The target was an E3 ubiquitin-protein ligase from animals, possibly a single domain of it. Its binding site comprised an exposed strand edge and the face of a neighbouring helix.

Target sequence: MTHRIDYLHSLPGYEYMNCRSIATIEIHYYFPDGTQGPEHPNPGKPYTGTSRTAYLPDNAEGREVLRLLKQAFDSRLVFTIGTSATTGLTDTVVWNGIPHKTSKYGGPNSYGYPDPQYLATVKEQLAAKGIK

Starting minibinder, 75 residues: QSFIDLFAKLAKEFSRSRIRSLSLNVGGKRRYTFFFRKDGAMLVIIVTPEGGEDEEDEEEELEEEIEEFIERQQQ

This is the structural model for those sequences.
Amino acid sequence: MTHRIDYLHSLPGYEYMNCRSIATIEIHYYFPDGTQGPEHPNPGKPYTGTSRTAYLPDNAEGREVLRLLKQAFDSRLVFTIGTSATTGLTDTVVWNGIPHKTSKYGGPNSYGYPDPQYLATVKEQLAAKGIK
Amino acid sequence: QSFIDLFAKLAKEFSRSRIRSLSLNVGGKRRYTFFFRKDGAMLVIIVTPEGGEDEEDEEEELEEEIEEFIERQQQ
């Protein structure tokens, strides 16, 4: 089956790159509960951790974004401590202005694919935080 | 879900360890790469090779690979 392409593992917009399936990179961020430090809004106060999943295409540009996200994660720039927009919970781990695709589908309005501008946009936001 | 519980166990185990990353190939199908921060935060990158995979029992296989790795580190 040399020409069979498995679309179940491809993100919308990345299906037919040179008659090969484009794999999906899955990212998991995990943060346990912890104690706020001096860089956080309420030093010494506990914070509630979180777990988040995001997706990138496994192509050259997606792998470039992955490299930059790893650097941003190491520099503590991907998340911050703040108030959850979803739950209203204060003193919790929240996204820090670097957009992520948390859905494989549904387009930009659902934080998903296809979104032809996403990879360029996220690189611009990372650059704005000094991650190049 | 059970991956979240497994990830919490890993993050706790390695947060005080000198080990900063771990890469595992589960069943020859998926590659898991873990990056551990000293504050207990963790980043996991999962790559599935071309051709797709059967995902049955993957969580159990991952847990077995992790337990084998931890056992080797204690010897």

All structures and outcomes described here were computed, and none was verified by experiment.

In the starting model, the binder's third strand paired with the target's edge, with Met42, Val44 and Ile46 making backbone hydrogen bonds to target Tyr30, His28 and Glu26, respectively. The binder's first helix covered target His28 and Tyr30, while side chains on the other face of its sheet met the target helix. Each mutant was made from the best design so far, the incumbent, and compared with it.

Met42Arg + Ile45Met + Glu50Leu changed two third-strand residues, which rested on target Tyr30 and Leu66 respectively, and a loop residue that grazed target Ser21. The predicted interface was far worse than the incumbent's. No reliable pose emerged, so contacts could not explain the loss or assign it to one replacement.

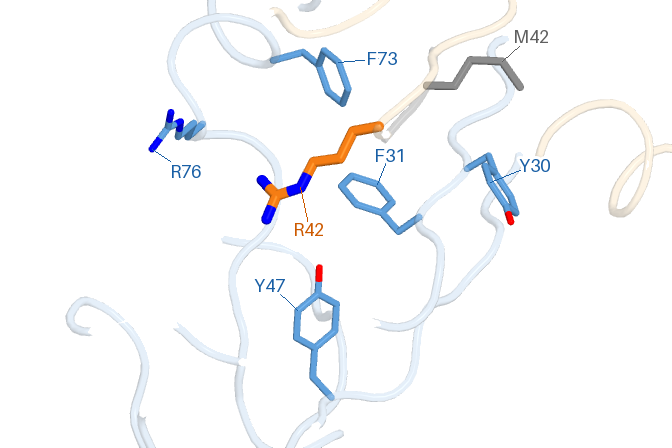
Met42Arg near target Tyr30, Phe31 and Phe73, with the old side chain gray, the new one orange and target residues blue. The close-ups each come from a single predicted structure, whose polar contacts are dashed; a bond that most other predictions lack is treated as absent in the text.

Ile4Asn + Ala11Val + Leu43Tyr altered two first-helix residues, near target Ser51 and on Tyr30, and a third-strand leucine lying against target Tyr29, Lys70 and Phe73. Predicted affinity decreased. Asn4 hydrogen-bonded to target Ser51 and Tyr43 kept the leucine's partners, but binder Ala8 left target Tyr30. Extra bulk at 11 or 43 may have disturbed the fit.

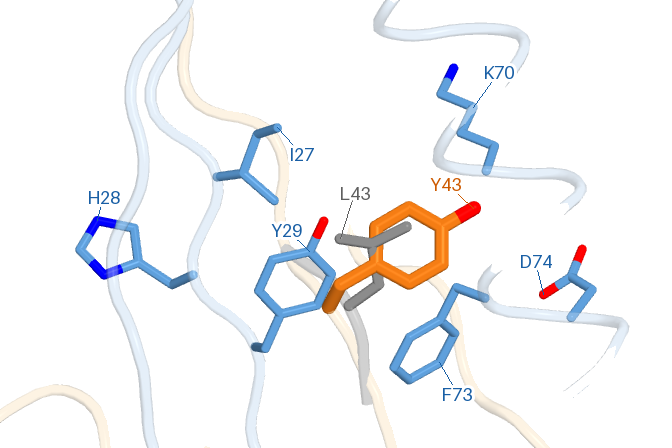
Leu43Tyr among target Tyr29, Lys70 and Phe73.

Arg37Gln + Asp39Lys + Val44Ala replaced a second-strand arginine touching target Phe73 and Arg76, a loop aspartate salt-bridged to that Arg76, and the valine on target His28. With these in the binder, computed affinity fell. Gln37 preserved a hydrogen bond to the backbone of target Phe73, but both positions lost target Arg76, and Ala44 retained only its backbone bond. Charge reversal and reduced packing were both plausible causes.

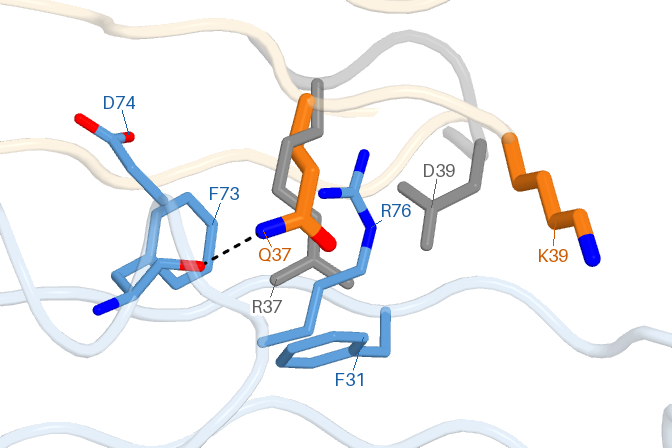
Arg37Gln + Asp39Lys beside target Phe73, Asp74 and Arg76.

Phe35Leu + Ala41Glu + Ile46Asn involved sheet residues that touched, in turn, target Lys70, the Phe31 and Phe73 pair, and His28. Modelled binding was judged far worse than the incumbent's. Glu41 formed a salt bridge with target Arg76, and Asn46 a hydrogen bond with target His28. These bonds may not have repaid the cost of stripping water from polar groups.

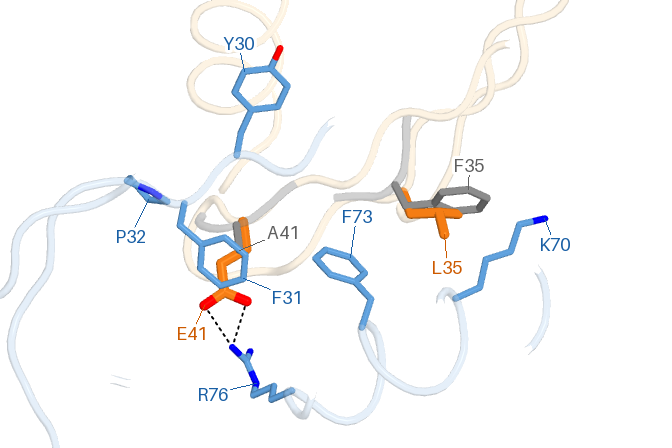
Ala41Glu + Phe35Leu with target Phe31, Lys70, Phe73 and Arg76.

Ala41Glu + Leu43Glu + Glu53Leu exchanged two strand residues lying on target Phe73 and a loop residue with no lasting contact. The combination was predicted to disfavor binding strongly. The complex could not be modelled with confidence, though two carboxylates would probably be costly in this largely nonpolar patch.

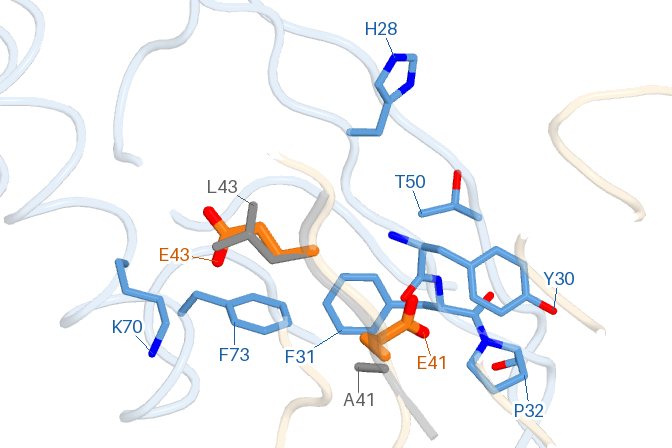
Leu43Glu + Ala41Glu laid onto the earlier design's pose, near target Phe31, Lys70 and Phe73.

Arg37Tyr + Gly40Leu + Val47Glu changed the arginine bonded to target Phe73 and both ends of the third strand, which only brushed the target. Predicted binding came out weaker than the incumbent's. Leu40 reached target Phe31 and Phe73, but Tyr37 lacked the hydrogen bond, and the binder shifted, taking its Ala8 and Ala11 off target Tyr30. The new packing apparently did not compensate.

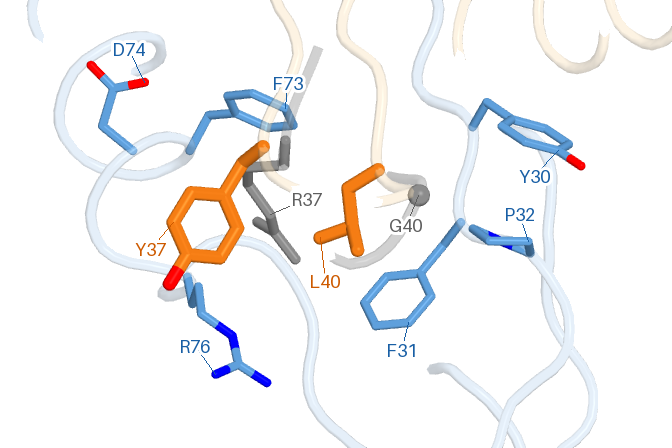
Arg37Tyr + Gly40Leu beside target Phe31, Phe73 and Arg76.

Ser23Thr added a methyl group to a first-strand residue that had no persistent target contact. The modelled interface was about as good as the incumbent's. Thr23 also stayed clear of the target, which probably explained the indifference, and the starting design remained in place.

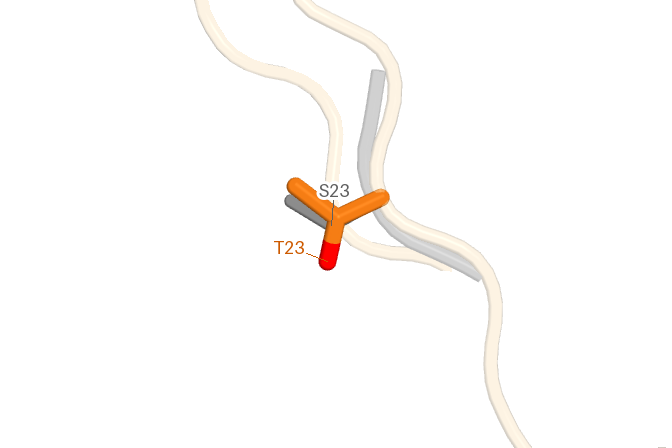
Ser23Thr, with no target residue near enough to draw.

Phe3Lys + Leu43Met + Thr48Ser changed a helix residue without a regular partner, the leucine on target Tyr29, Lys70 and Phe73, and a loop residue at the rim. Predicted affinity increased, and this mutant became the incumbent. Met43 kept the leucine's contacts and also reached target Ile27 and Leu69, while Lys3 and Ser48 gained none. The longer, flexible methionine probably filled the pocket between strand and helix better, although it was not tested alone.

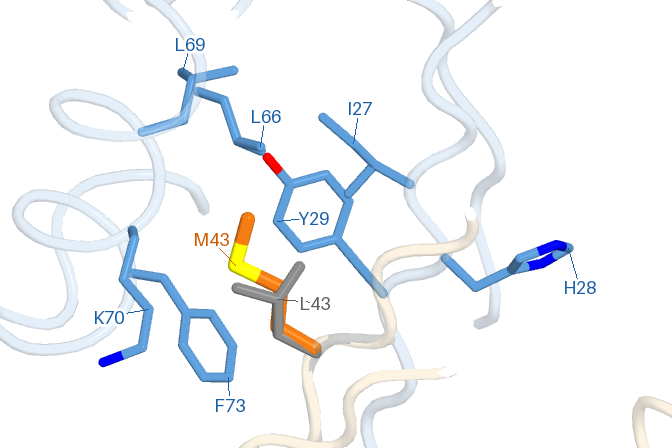
Leu43Met among target Ile27, Tyr29, Leu69, Lys70 and Phe73.

Val47Glu replaced a third-strand residue that now rested on target Ile25. With glutamate there, computed affinity held, and the incumbent stayed. Glu47 gave up that packing and sat near the like charge of target Asp58, so the contacts did not explain the tolerance. The strand's end may have been open enough to water to accept a charge.

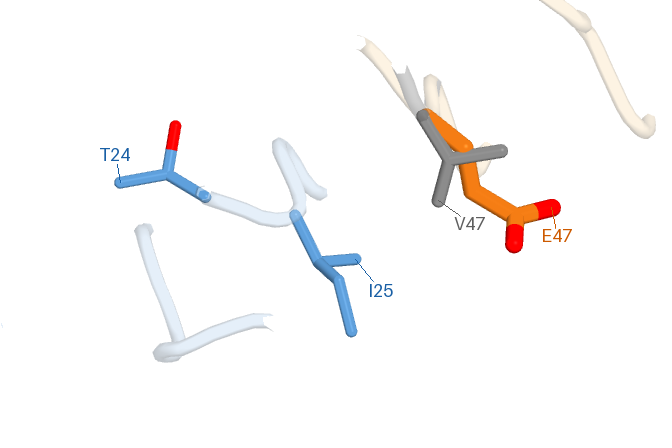
Val47Glu beside target Thr24 and Ile25.

Ala41Ser added a hydroxyl to the small residue against target Phe31 and Phe73. Its predicted binding was judged equivalent, and alanine was retained. Ser41 touched only target Phe31, suggesting that a small side chain here could forgo Phe73 at little cost.

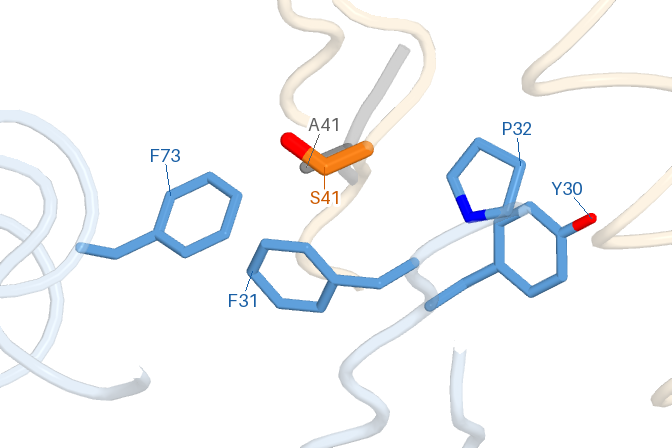
Ala41Ser near target Phe31 and Phe73.

Phe7Tyr + Arg37Gly + Val44Pro altered a helix residue and a strand residue that both lay on target His28, plus the arginine bonded to target Phe73. Together they strongly disfavored binding in the model. The pose moved, Tyr7 and Gly37 scarcely reached the target, and binder Arg30 lost a salt bridge to target Glu26. Pro44 kept a backbone bond, but proline has no amide hydrogen and may have strained the strand pairing, while glycine removed the arginine's grip.

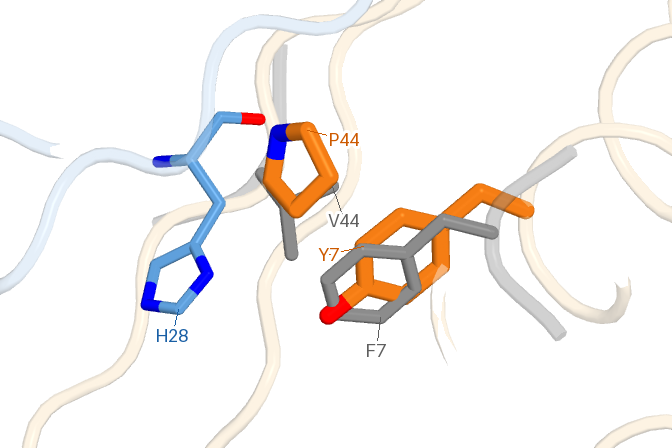
Val44Pro + Phe7Tyr around target His28.

Phe7Tyr alone added a hydroxyl to the first-helix ring on target His28. Predicted binding came out stronger than the incumbent's, and the replacement was carried forward. Tyr7 hydrogen-bonded to target His28 and lay against both it and Tyr30, so it likely helped by adding a polar bond without sacrificing aromatic packing. This pointed to Arg37Gly, Val44Pro or both as the source of the preceding loss.

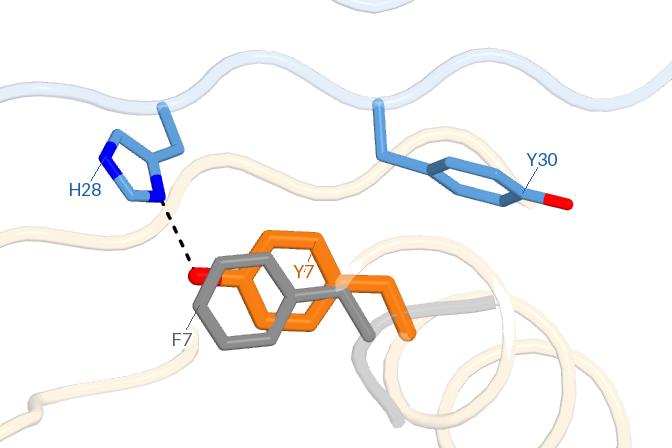
Phe7Tyr with target His28 and Tyr30.

Met43Val + Ser48Lys + Glu53Pro changed the pocket methionine, a loop serine skimming target Ala23, and a loop residue off the interface. The predicted interface was worse than the incumbent's. Val43 fell short of target Ile27 and Leu69. Lys48 formed a salt bridge with target Glu26 while binder Arg30 lost its own, so the mutant seemed to trade one ion pair for another and leave the pocket underfilled.

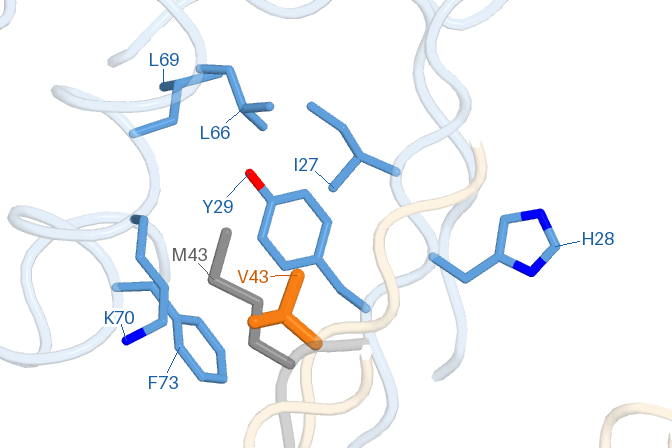
Met43Val among target Ile27, Tyr29, Leu69 and Phe73.

Ala11Ile + Met43Leu + Ile46Met replaced the helix alanine on target Tyr30, the pocket methionine, and the isoleucine across target Glu26 and His28. Computed affinity decreased sharply. Ile11 lost target Tyr30, Leu43 missed target Ile27 and Leu69, and Met46 left target His28. Binder Ala8 also came off target Tyr30, suggesting that bulk at 11 lifted the helix, though the three effects could not be separated.

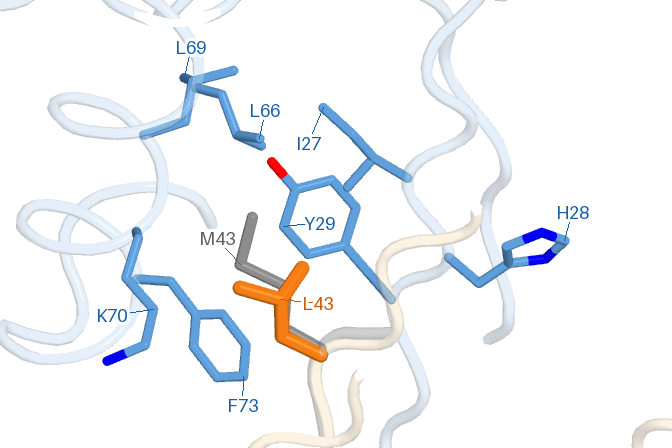
Met43Leu among target Ile27, Tyr29, Leu69 and Phe73.

Ala41Tyr + Val44Glu + Glu53Gln changed the alanine on target Phe31 and Phe73, the valine on target His28, and the free loop position. With these installed, predicted affinity fell steeply. Tyr41 and Glu44 gained hydrogen bonds to target Tyr47 and Tyr30, respectively, but binder Tyr7 lost both its bond and its packing with target His28. A longer polar residue at 44 may have displaced it.

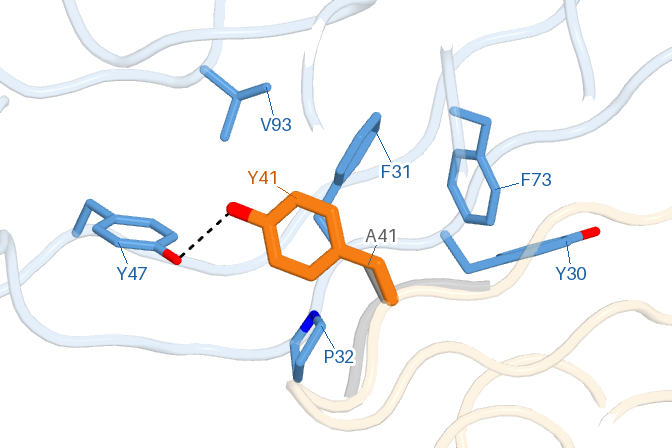
Ala41Tyr near target Phe31, Pro32, Tyr47 and Phe73.

Val44Gln changed only the strand valine on target His28. Its modelled binding was judged far worse. Gln44 kept the backbone bond and the packing, yet binder Tyr7 again parted from target His28, and binder Ile4 from target Ser51. Charge was therefore not needed for the loss. Compact, β-branched valine probably both steadied the strand and left room for Tyr7.

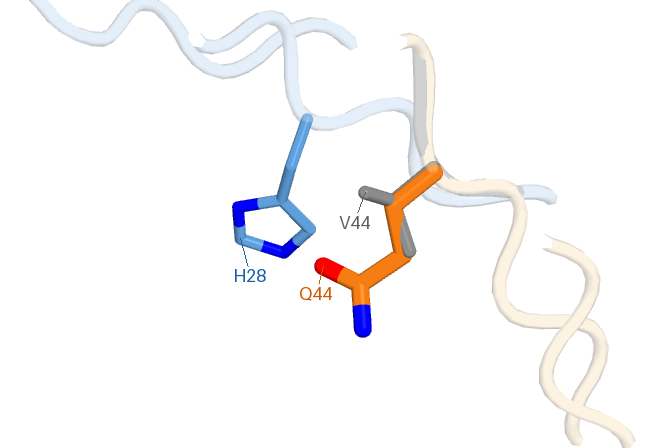
Val44Gln beside target His28.

The best design overall was the starting binder with Phe3Lys + Phe7Tyr + Leu43Met + Thr48Ser. It was predicted to bind better than the start, and its interface was modelled with confidence.

Final sequence: QSKIDLYAKLAKEFSRSRIRSLSLNVGGKRRYTFFFRKDGAMMVIIVSPEGGEDEEDEEEELEEEIEEFIERQQQ

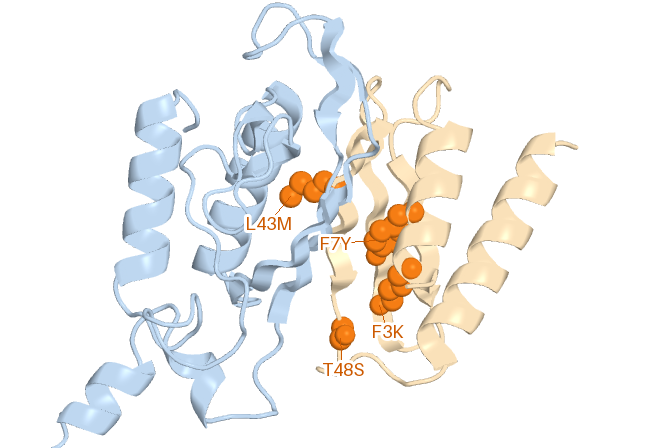
The whole final complex, with the target pale blue, the binder pale orange and side chains that differ from the start as orange spheres.

The predictions favored a binder that paired with the target's edge strand through positions 42, 44 and 46 and packed closely on both sides of it. On one side, the clearest preferences, each shown by a single replacement, were tyrosine at 7 and valine at 44, meeting at target His28. Alanines at 8 and 11 over target Tyr30, with Met42 and Ile46, completed that face. On the other side, evidence from combined replacements favored methionine at 43, reaching target Ile27 and Leu69, a small residue at 41, and Arg37 and Asp39 against target Phe73 and Arg76. Binder positions 23 and 47 tolerated the single replacements tried. The models argued against long polar residues at 44 and, less directly, against proline there, bulk at 11 or 41, and acids at 41 or 43. New hydrogen bonds and salt bridges did not rescue predicted binding when existing packing was lost.